# Designing a minibinder against ThiS

The target was the thiamine biosynthesis protein ThiS from Vibrionaceae.

Target sequence: MAIIRIPTTMQKYTHHAVTVEVQGETVQAALEQLVTIHPELKQIIFSDNNQLKGYLNIFINEKNIREAEYLKTKISDDLELLLLPAVVGG

Starting binder sequence: MSELERKVLERYRKAFKKYGLDDLEELAALIAEYYETAKTPEERLRNARRIFGNPGAPDMPEIKTVKEARRLKKLALKAAREEIERKRQ

A model of the two together, with the target as the first chain:
């Protein structure tokens, strides 16, 4: 299982969990499971067209997924997905 | 405020104009409190560089310390809160 670290302001939607364990072979599958477990996160994480919100970045092992295969980036067990805001970006 | 800080603030203002009110409110909350998810001081500084810094942009300040990261956070929050207020009117 991979681990998603939940930003403090979103932890009220995860019943105060700091991390959520998720299954999935890709970043997209992991995020879809996250919002299945915690539905209130869906409108915070995903735009209306099922893309990641433009103000969110996800990092795996120091690498932004936008520099890899974005939501199709493959993940493995014990990986940690870090959600961070993007103040300046594309 | 310094000339560099004015340039940074204006860059943040431009970036935030593209977001709607609900997105800006969530982004401002994320900026304000993200530090609490970092496990170490080094991780906190690294994350701050990813959020507030812009490696490869010569007109953006380099973030070397937590104090510098906090200054950029204040500027980002100022710009975000200004745009939120503008959109509420």
């Amino acid at each position: 299982m991979a681990i998603i670290r939940i930003p403090t302001t979103m932890q009220k939607y995860t019943h105060h969990a700091v991390t959520v364990e998720v299954q999935g072979e890709t970043v997209q599958a992991a995020l879809e499971q996250l919002v299945t477990i915690h539905p209130e996160l869906k409108q915070i994480i995903f735009s209306d067209n099922n893309q990641l919100k433009g103000y969110l970045n996800i990092f795996i092992n120091e690498k932004n997924i936008r520099e890899a295969e974005y939501l199709k980036t493959k993940i493995s067990d014990d990986l940690e997905l870090l959600l961070l805001p993007a103040v300046v970006g594309g | 405020m310094s000339e560099l800080e004015r340039k940074v603030l204006e860059r943040y203002r431009k970036a935030f104009k593209k977001y709607g009110l609900d997105d800006l409110e969530e982004l401002a909350a994320l900026i304000a409190e993200y530090y609490e998810t970092a496990k170490t001081p080094e991780e906190r500084l690294r994350n701050a560089r990813r959020i507030f810094g812009n490696p490869g942009a010569p007109d953006m300040p380099e973030i070397k310390t937590v104090k510098e990261a906090r200054r950029l956070k204040k500027l980002a929050l100022k710009a975000a809160r200004e745009e939120i207020e503008r959109k509420r009117q």

All structures and binding changes here were computed, not measured.

## 1. Glu36→Leu and Lys39→Ile

For Glu36→Leu with Lys39→Ile, computed binding was weaker than for the starting design, which remained the running best. Glu36, on binder helix 2, had hydrogen-bonded to target Thr8, something a leucine side chain cannot do. Binder loop residue Lys39 had only grazed target Arg5. Neither replacement held a steady contact, so the lost hydrogen bond plausibly contributed.

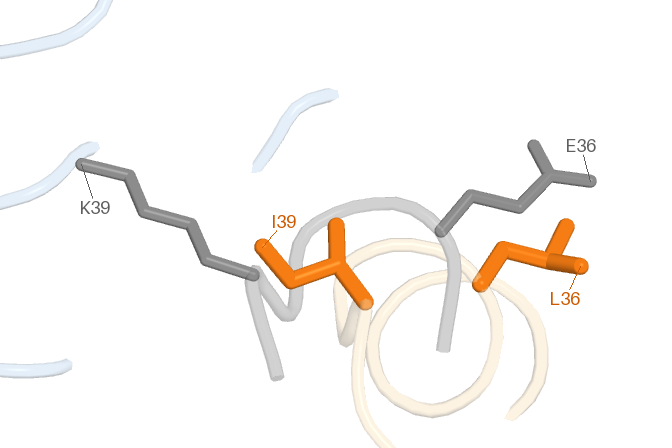
Glu36→Leu and Lys39→Ile, with the old binder laid onto the new pose: old side chains are gray, new ones orange, and target residues, when close enough to draw, blue. Throughout, dashed lines are the polar contacts of just the one model drawn; the text counts only contacts that most of the models share.

## 2. Arg11→Gln and Leu27→Glu

Predicted binding deteriorated sharply after Arg11→Gln and Leu27→Glu. Binder Leu27, on helix 2, had rested against target Tyr55 and Pro85, whereas Arg11, on helix 1, merely brushed target Val88. The candidate could not be placed reliably on the target, perhaps because burying a carboxylate against that largely nonpolar surface was too costly.

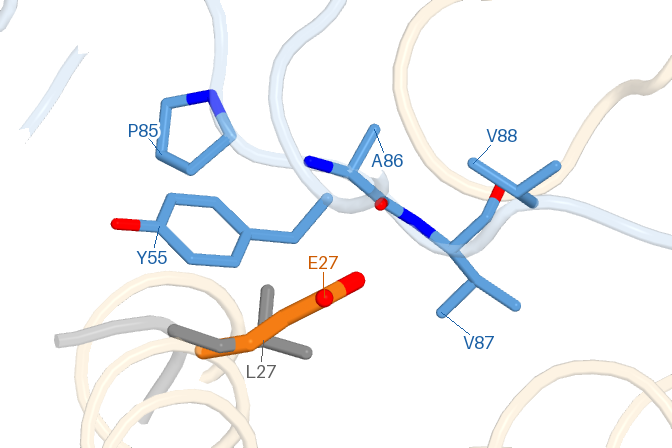
Leu27→Glu beside target Tyr55, Pro85 and Ala86.

## 3. Glu33→Tyr and Tyr34→Leu

With Glu33→Tyr and Tyr34→Leu in helix 2, modelled binding was far weaker than for the running best. Binder Tyr33 touched target Thr9, as the glutamate had, and position 34 had no steady partner before or after. These contacts did not explain the loss.

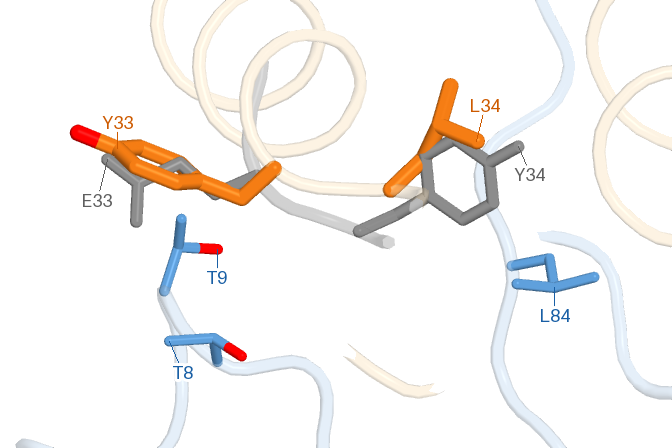
Glu33→Tyr and Tyr34→Leu near target Thr8, Thr9 and Leu84.

## 4. Phe16→Met and Ala38→Val

With Phe16→Met and Ala38→Val in place, predicted binding fell. Phe16, on binder helix 1, had leaned on target Val87, and methionine did not keep that contact. Binder Ile31 also let go of this valine, and loop position 38 lost its faint touch on target Arg5. A rigid ring may have enclosed the valine better than a flexible chain.

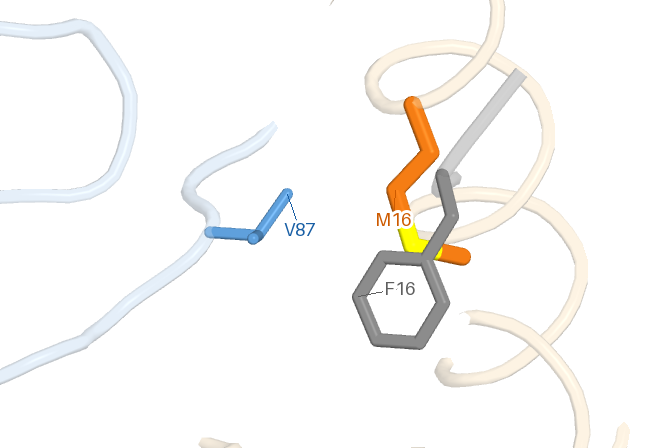
Phe16→Met beside target Val87.

## 5. Leu30→Asn and Arg50→Met

Much weaker binding was computed for Leu30→Asn with Arg50→Met. Leu30, on binder helix 2, had nestled among target Pro7, Met10, Tyr55 and Pro85; the polar asparagine reached only Pro85. On binder helix 3, Met50 still lay against target Phe59 but could not reproduce arginine's salt bridge to target Glu62. Poorer packing, the missing charge pair, or both could have been responsible.

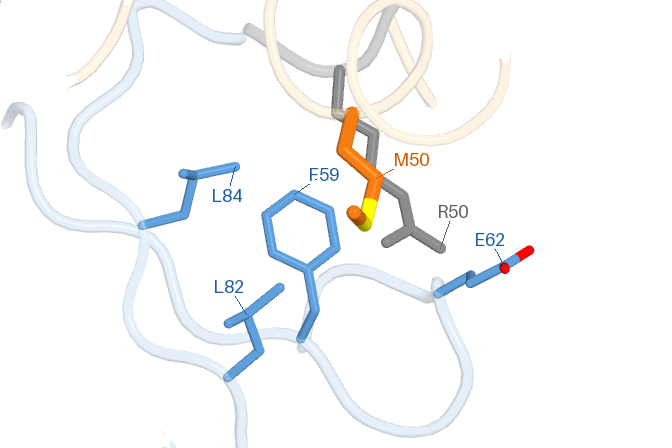
Arg50→Met among target Phe59, Glu62, Leu82 and Leu84.

## 6. Leu30→Glu and Glu33→Leu

After Leu30→Glu and Glu33→Leu, modelled binding deteriorated. The binder shifted, and its Glu30 kept contact with target Pro7 and Pro85 and hydrogen-bonded to the backbone of target Thr8, but left target Met10 and Tyr55. Binder position 33 moved from target Thr9 to Thr8. The new hydrogen bond apparently did not repay the cost of putting charge in a hydrophobic site.

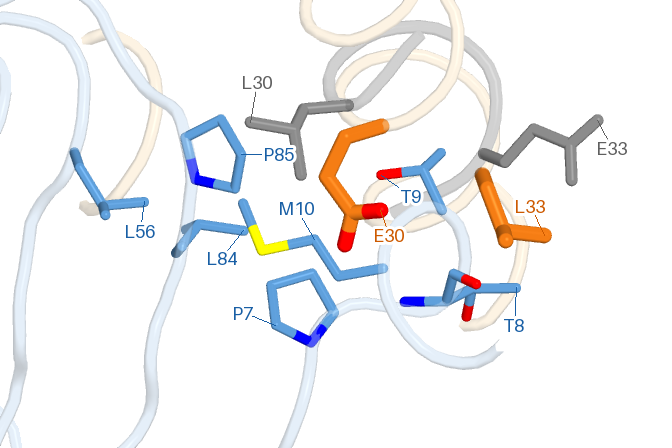
Leu30→Glu and Glu33→Leu near target Pro7, Thr8, Thr9, Met10 and Pro85.

## 7. Asn47→Ile and Phe52→Met

With Asn47→Ile and Phe52→Met in helix 3, expected binding was far weaker than for the running best. Binder Asn47 had touched target Leu84, and binder Phe52 had flanked target Val87. No dependable model of the complex emerged, so the new contacts were unknown. As in candidate 4, replacing a ring beside that valine was a possible cause, though not tested alone.

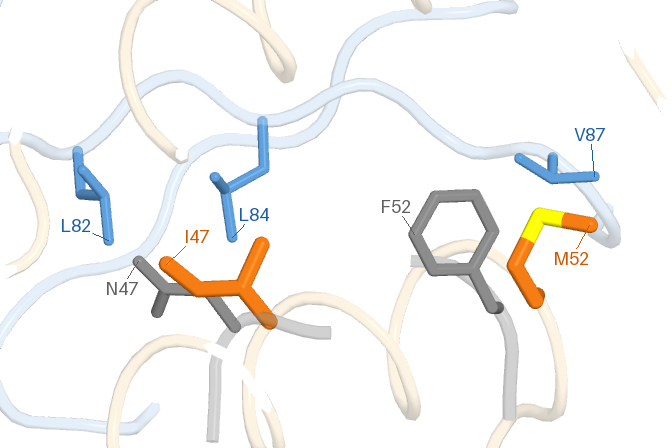
Asn47→Ile and Phe52→Met laid onto the earlier pose, near target Leu82, Leu84 and Val87.

## 8. Ala29→Thr and Leu30→Val

With Ala29→Thr and Leu30→Val in helix 2, predicted binding fell steeply. Binder position 29 stayed against target Thr9. Binder Val30 touched target Thr9 and Pro85 but no longer reached Pro7, Met10 or Tyr55, and the pose shifted. Valine was probably too short here, and both new residues were β-branched, a shape that helices tend to disfavor.

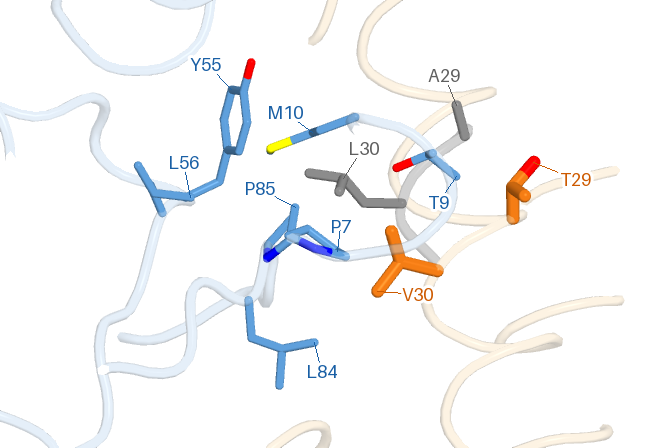
Ala29→Thr and Leu30→Val near target Pro7, Thr9, Met10, Tyr55 and Pro85.

## 9. Leu27→Ala and Arg50→Ser

The calculation for Leu27→Ala with Arg50→Ser gave much weaker binding. No bound arrangement could be trusted. Both mutations shortened interface side chains: binder Leu27 had covered target Tyr55 and Pro85, while binder Arg50 had stretched across target Phe59 and Leu84 and paired with Glu62. The small replacements presumably could not span those distances.

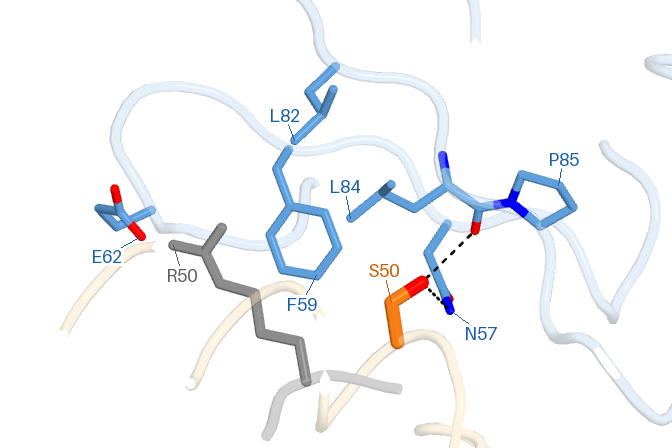
Arg50→Ser near target Phe59, Glu62 and Leu84.

## 10. Arg11→Gln and Glu26→Leu

Predicted binding improved after Arg11→Gln and Glu26→Leu, and this candidate replaced the starting design as the running best. On binder helix 2, Glu26 had lain against target Ile44 and Tyr55. Leu26 retained the tyrosine contact, and binder Asp23 gained a hydrogen bond to that same residue. Binder Gln11 had no steady partner. Leucine likely suited this nonpolar patch better than a carboxylate, although the mutations were not separated.

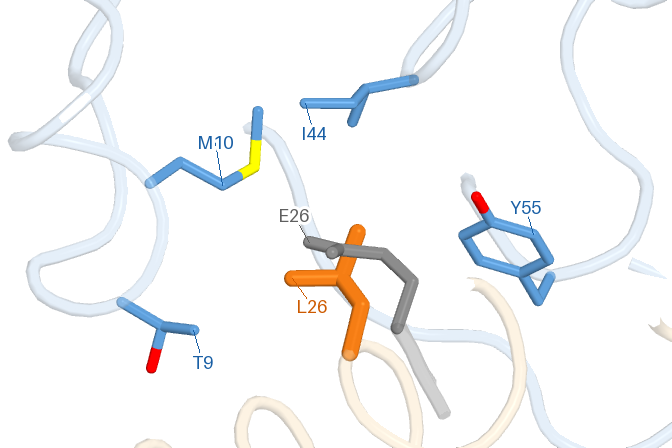
Glu26→Leu near target Thr9, Met10, Ile44 and Tyr55.

## 11. Asp22→Ser and Tyr34→Phe

With Asp22→Ser and Tyr34→Phe in helix 2, modelled binding was stronger than for the running best, and both were carried forward. In candidate 10, binder Tyr34 had come to rest on target Leu84 and Pro85; Phe34 kept those contacts and added target Pro7. Binder Asn54 also gained a hydrogen bond to target Asn57. Removing the hydroxyl may have let the ring settle among nonpolar neighbors. Position 22 made no steady contact either way, but an indirect contribution remained possible.

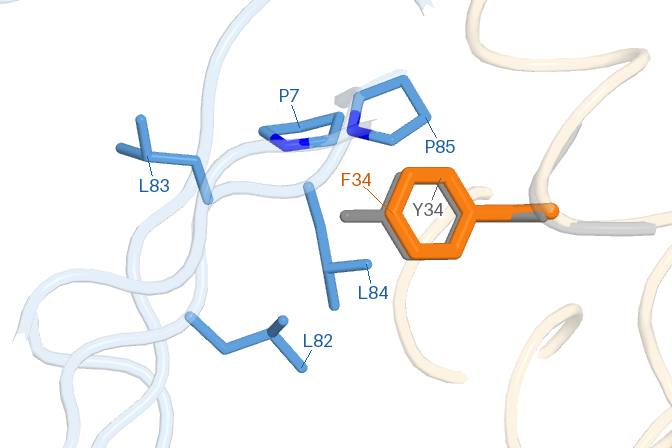
Tyr34→Phe beside target Pro7, Leu84 and Pro85.

## 12. Glu33→Phe and Ala57→Arg

With Glu33→Phe and Ala57→Arg in place, computed binding fell sharply, and the binder's placement became uncertain. In the running best, binder Glu33 had hydrogen-bonded to the backbone of target Thr8 and Thr9 and to the Thr9 side chain. A phenyl ring could supply none of these bonds, a plausible reason for the loss. Binder loop residue Ala57 had only skimmed target Gly89, though a bulky arginine there might also have interfered.

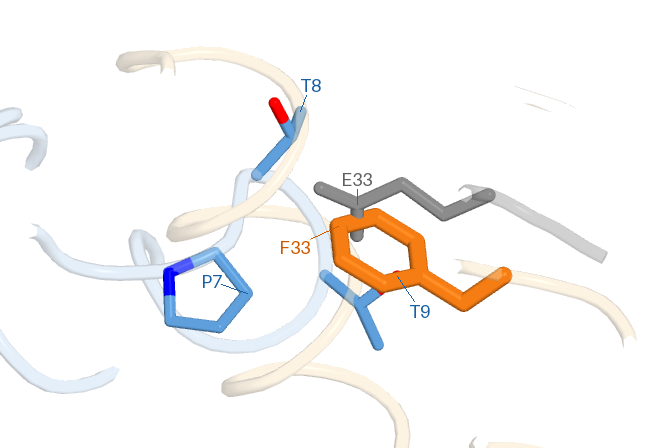
Glu33→Phe laid onto the earlier pose, beside target Pro7, Thr8 and Thr9.

## 13. Lys14→Arg and Leu26→Val

Weaker binding was computed for Lys14→Arg with Leu26→Val. Binder Leu26 reached both target Ile44 and Tyr55 in the running best, but valine reached only Tyr55. Hydrogen bonds from binder Asp23 to target Tyr55 and from binder Asn54 to target Asn57 also disappeared. Position 14, on binder helix 1, had no steady partner, making the shorter side chain at 26 the likelier cause.

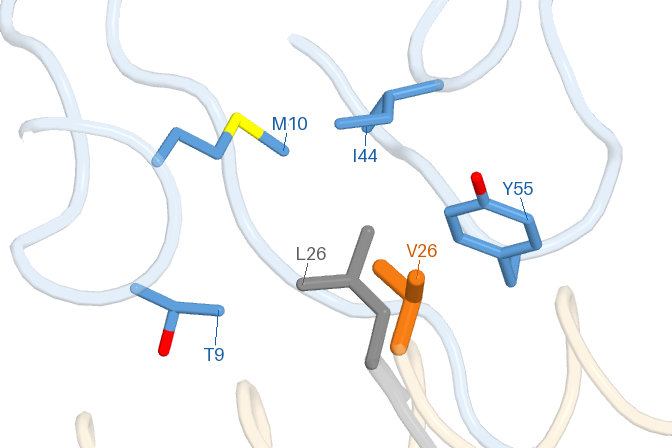
Leu26→Val near target Ile44 and Tyr55.

## 14. Gln11→Arg and Gly53→Lys

After Gln11→Arg and Gly53→Lys, predicted binding remained comparable, so neither mutation was kept. Binder Gln11 had lightly touched target Gly89 and Gly90, while the restored arginine leaned on target Val88. Binder position 53, in helix 3, held no steady contact with either residue. This apparent tolerance at position 11 suggested, without proving it, that Leu26 had driven the gain in candidate 10.

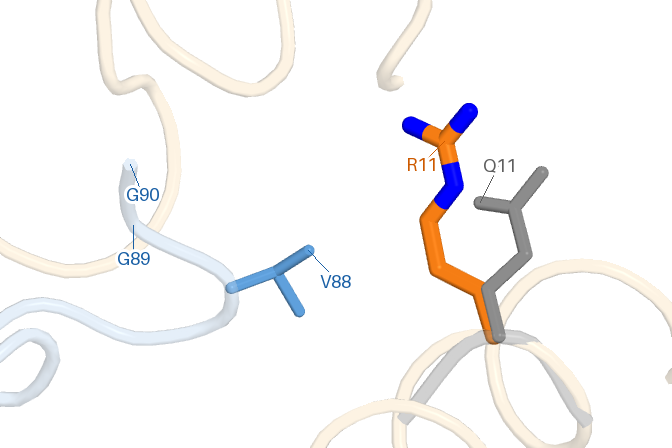
Gln11→Arg beside target Val88, Gly89 and Gly90.

## 15. Leu30→Met and Ala76→Val

With Leu30→Met and Ala76→Val, modelled binding was far weaker than for the running best. Binder Met30 kept leucine's partners and added target Leu56. However, position 76 on binder helix 4 lost contact with target Val87, as did binder Phe16 and Ile31, and binder Glu33 lost its bond to the side chain of target Thr9. Extra bulk at either site may have disturbed a close fit.

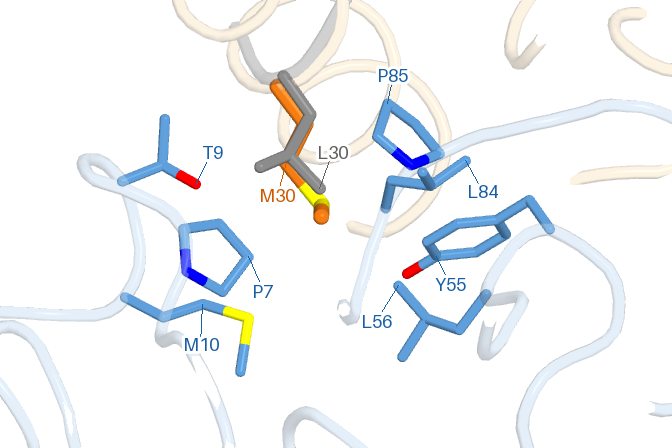
Leu30→Met among target Pro7, Thr9, Met10, Leu56 and Pro85.

## 16. Leu26→Gly and Asn54→Gln

With Leu26→Gly and Asn54→Gln in place, expected binding dropped steeply. Glycine gave up the contacts with target Ile44 and Tyr55 and may have loosened helix 2. Binder loop residue Asn54 had hydrogen-bonded to target Asn57 and the backbone of target Val87. Glutamine kept neither bond, suggesting that the amide's exact reach mattered.

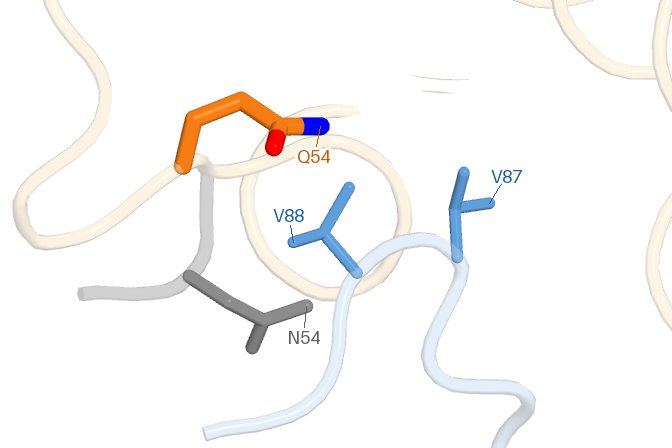
Asn54→Gln near target Val87 and Val88, with the old binder laid onto the new pose.

## 17. Lys14→Gly and Phe34→Glu

For Lys14→Gly with Phe34→Glu, the computation indicated weaker binding. Binder Glu34 still touched target Pro7, Leu84 and Pro85, but a charge probably suited those nonpolar partners poorly. Neighboring binder Glu33 lost its contact with target Pro7 and its bond to the Thr8 backbone. Position 14 remained without a steady contact, although glycine could have destabilized helix 1.

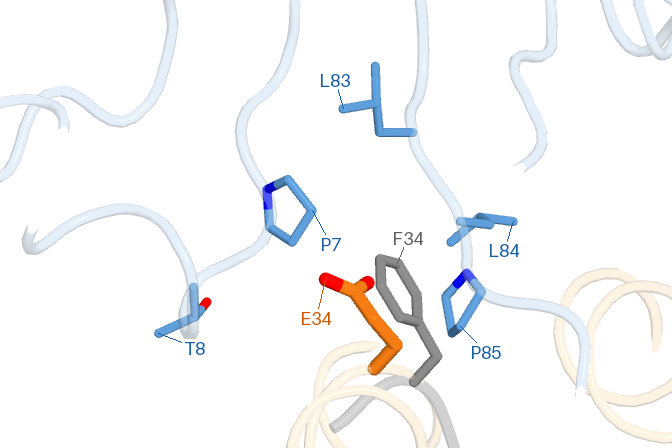
Phe34→Glu beside target Pro7, Thr8, Leu84 and Pro85.

## What the target wants from a binder

Candidate 11 was the overall best, carrying Arg11→Gln, Asp22→Ser, Glu26→Leu and Tyr34→Phe. It was predicted to bind better than the starting design, with a confidently modelled interface.

Final binder sequence: MSELERKVLEQYRKAFKKYGLSDLELLAALIAEFYETAKTPEERLRNARRIFGNPGAPDMPEIKTVKEARRLKKLALKAAREEIERKRQ

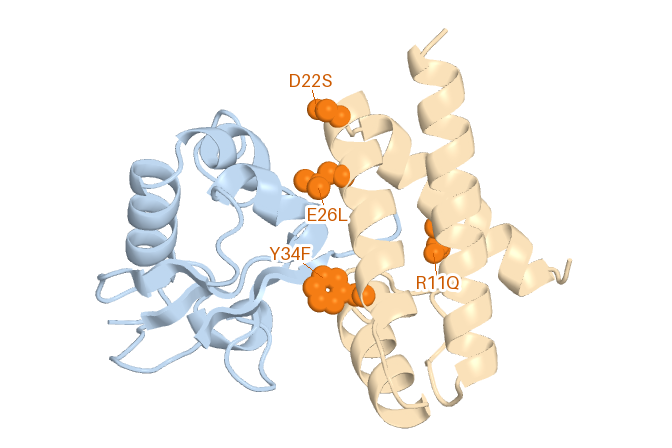
The final complex, with the target pale blue, the binder pale orange and side chains that differ from the start as orange spheres.

The predictions favored a nonpolar face on binder helix 2: Leu26 against target Ile44 and Tyr55, Leu27 against target Tyr55 and Pro85, Leu30 against target Pro7, Met10 and Pro85, and Phe34 against target Pro7, Leu84 and Pro85. They also favored enclosing target Val87 with the binder's aromatic Tyr12, Phe16 and Phe52, alongside Ile31 and a small Ala76.

Polar side chains were favored where they had specific partners. Binder Glu33 bonded to target Thr8 and Thr9, binder Asp23 to target Lys53 and Tyr55, and binder Tyr19 to the backbone of target Gly54. Binder Arg46 and Arg50 paired with target Glu62, while binder Asn54 bridged target Asn57 and the Val87 backbone.

Because mutations came in pairs, lessons about single positions remained inferences. Within that limit, the predictions argued against charge at binder positions 27, 30 and 34, shorter side chains at 26, 27 and 30, methionine in place of Phe16 or Phe52, added bulk at 30 and 76 together, and giving up the polar bonds of Glu33, Arg50 or Asn54.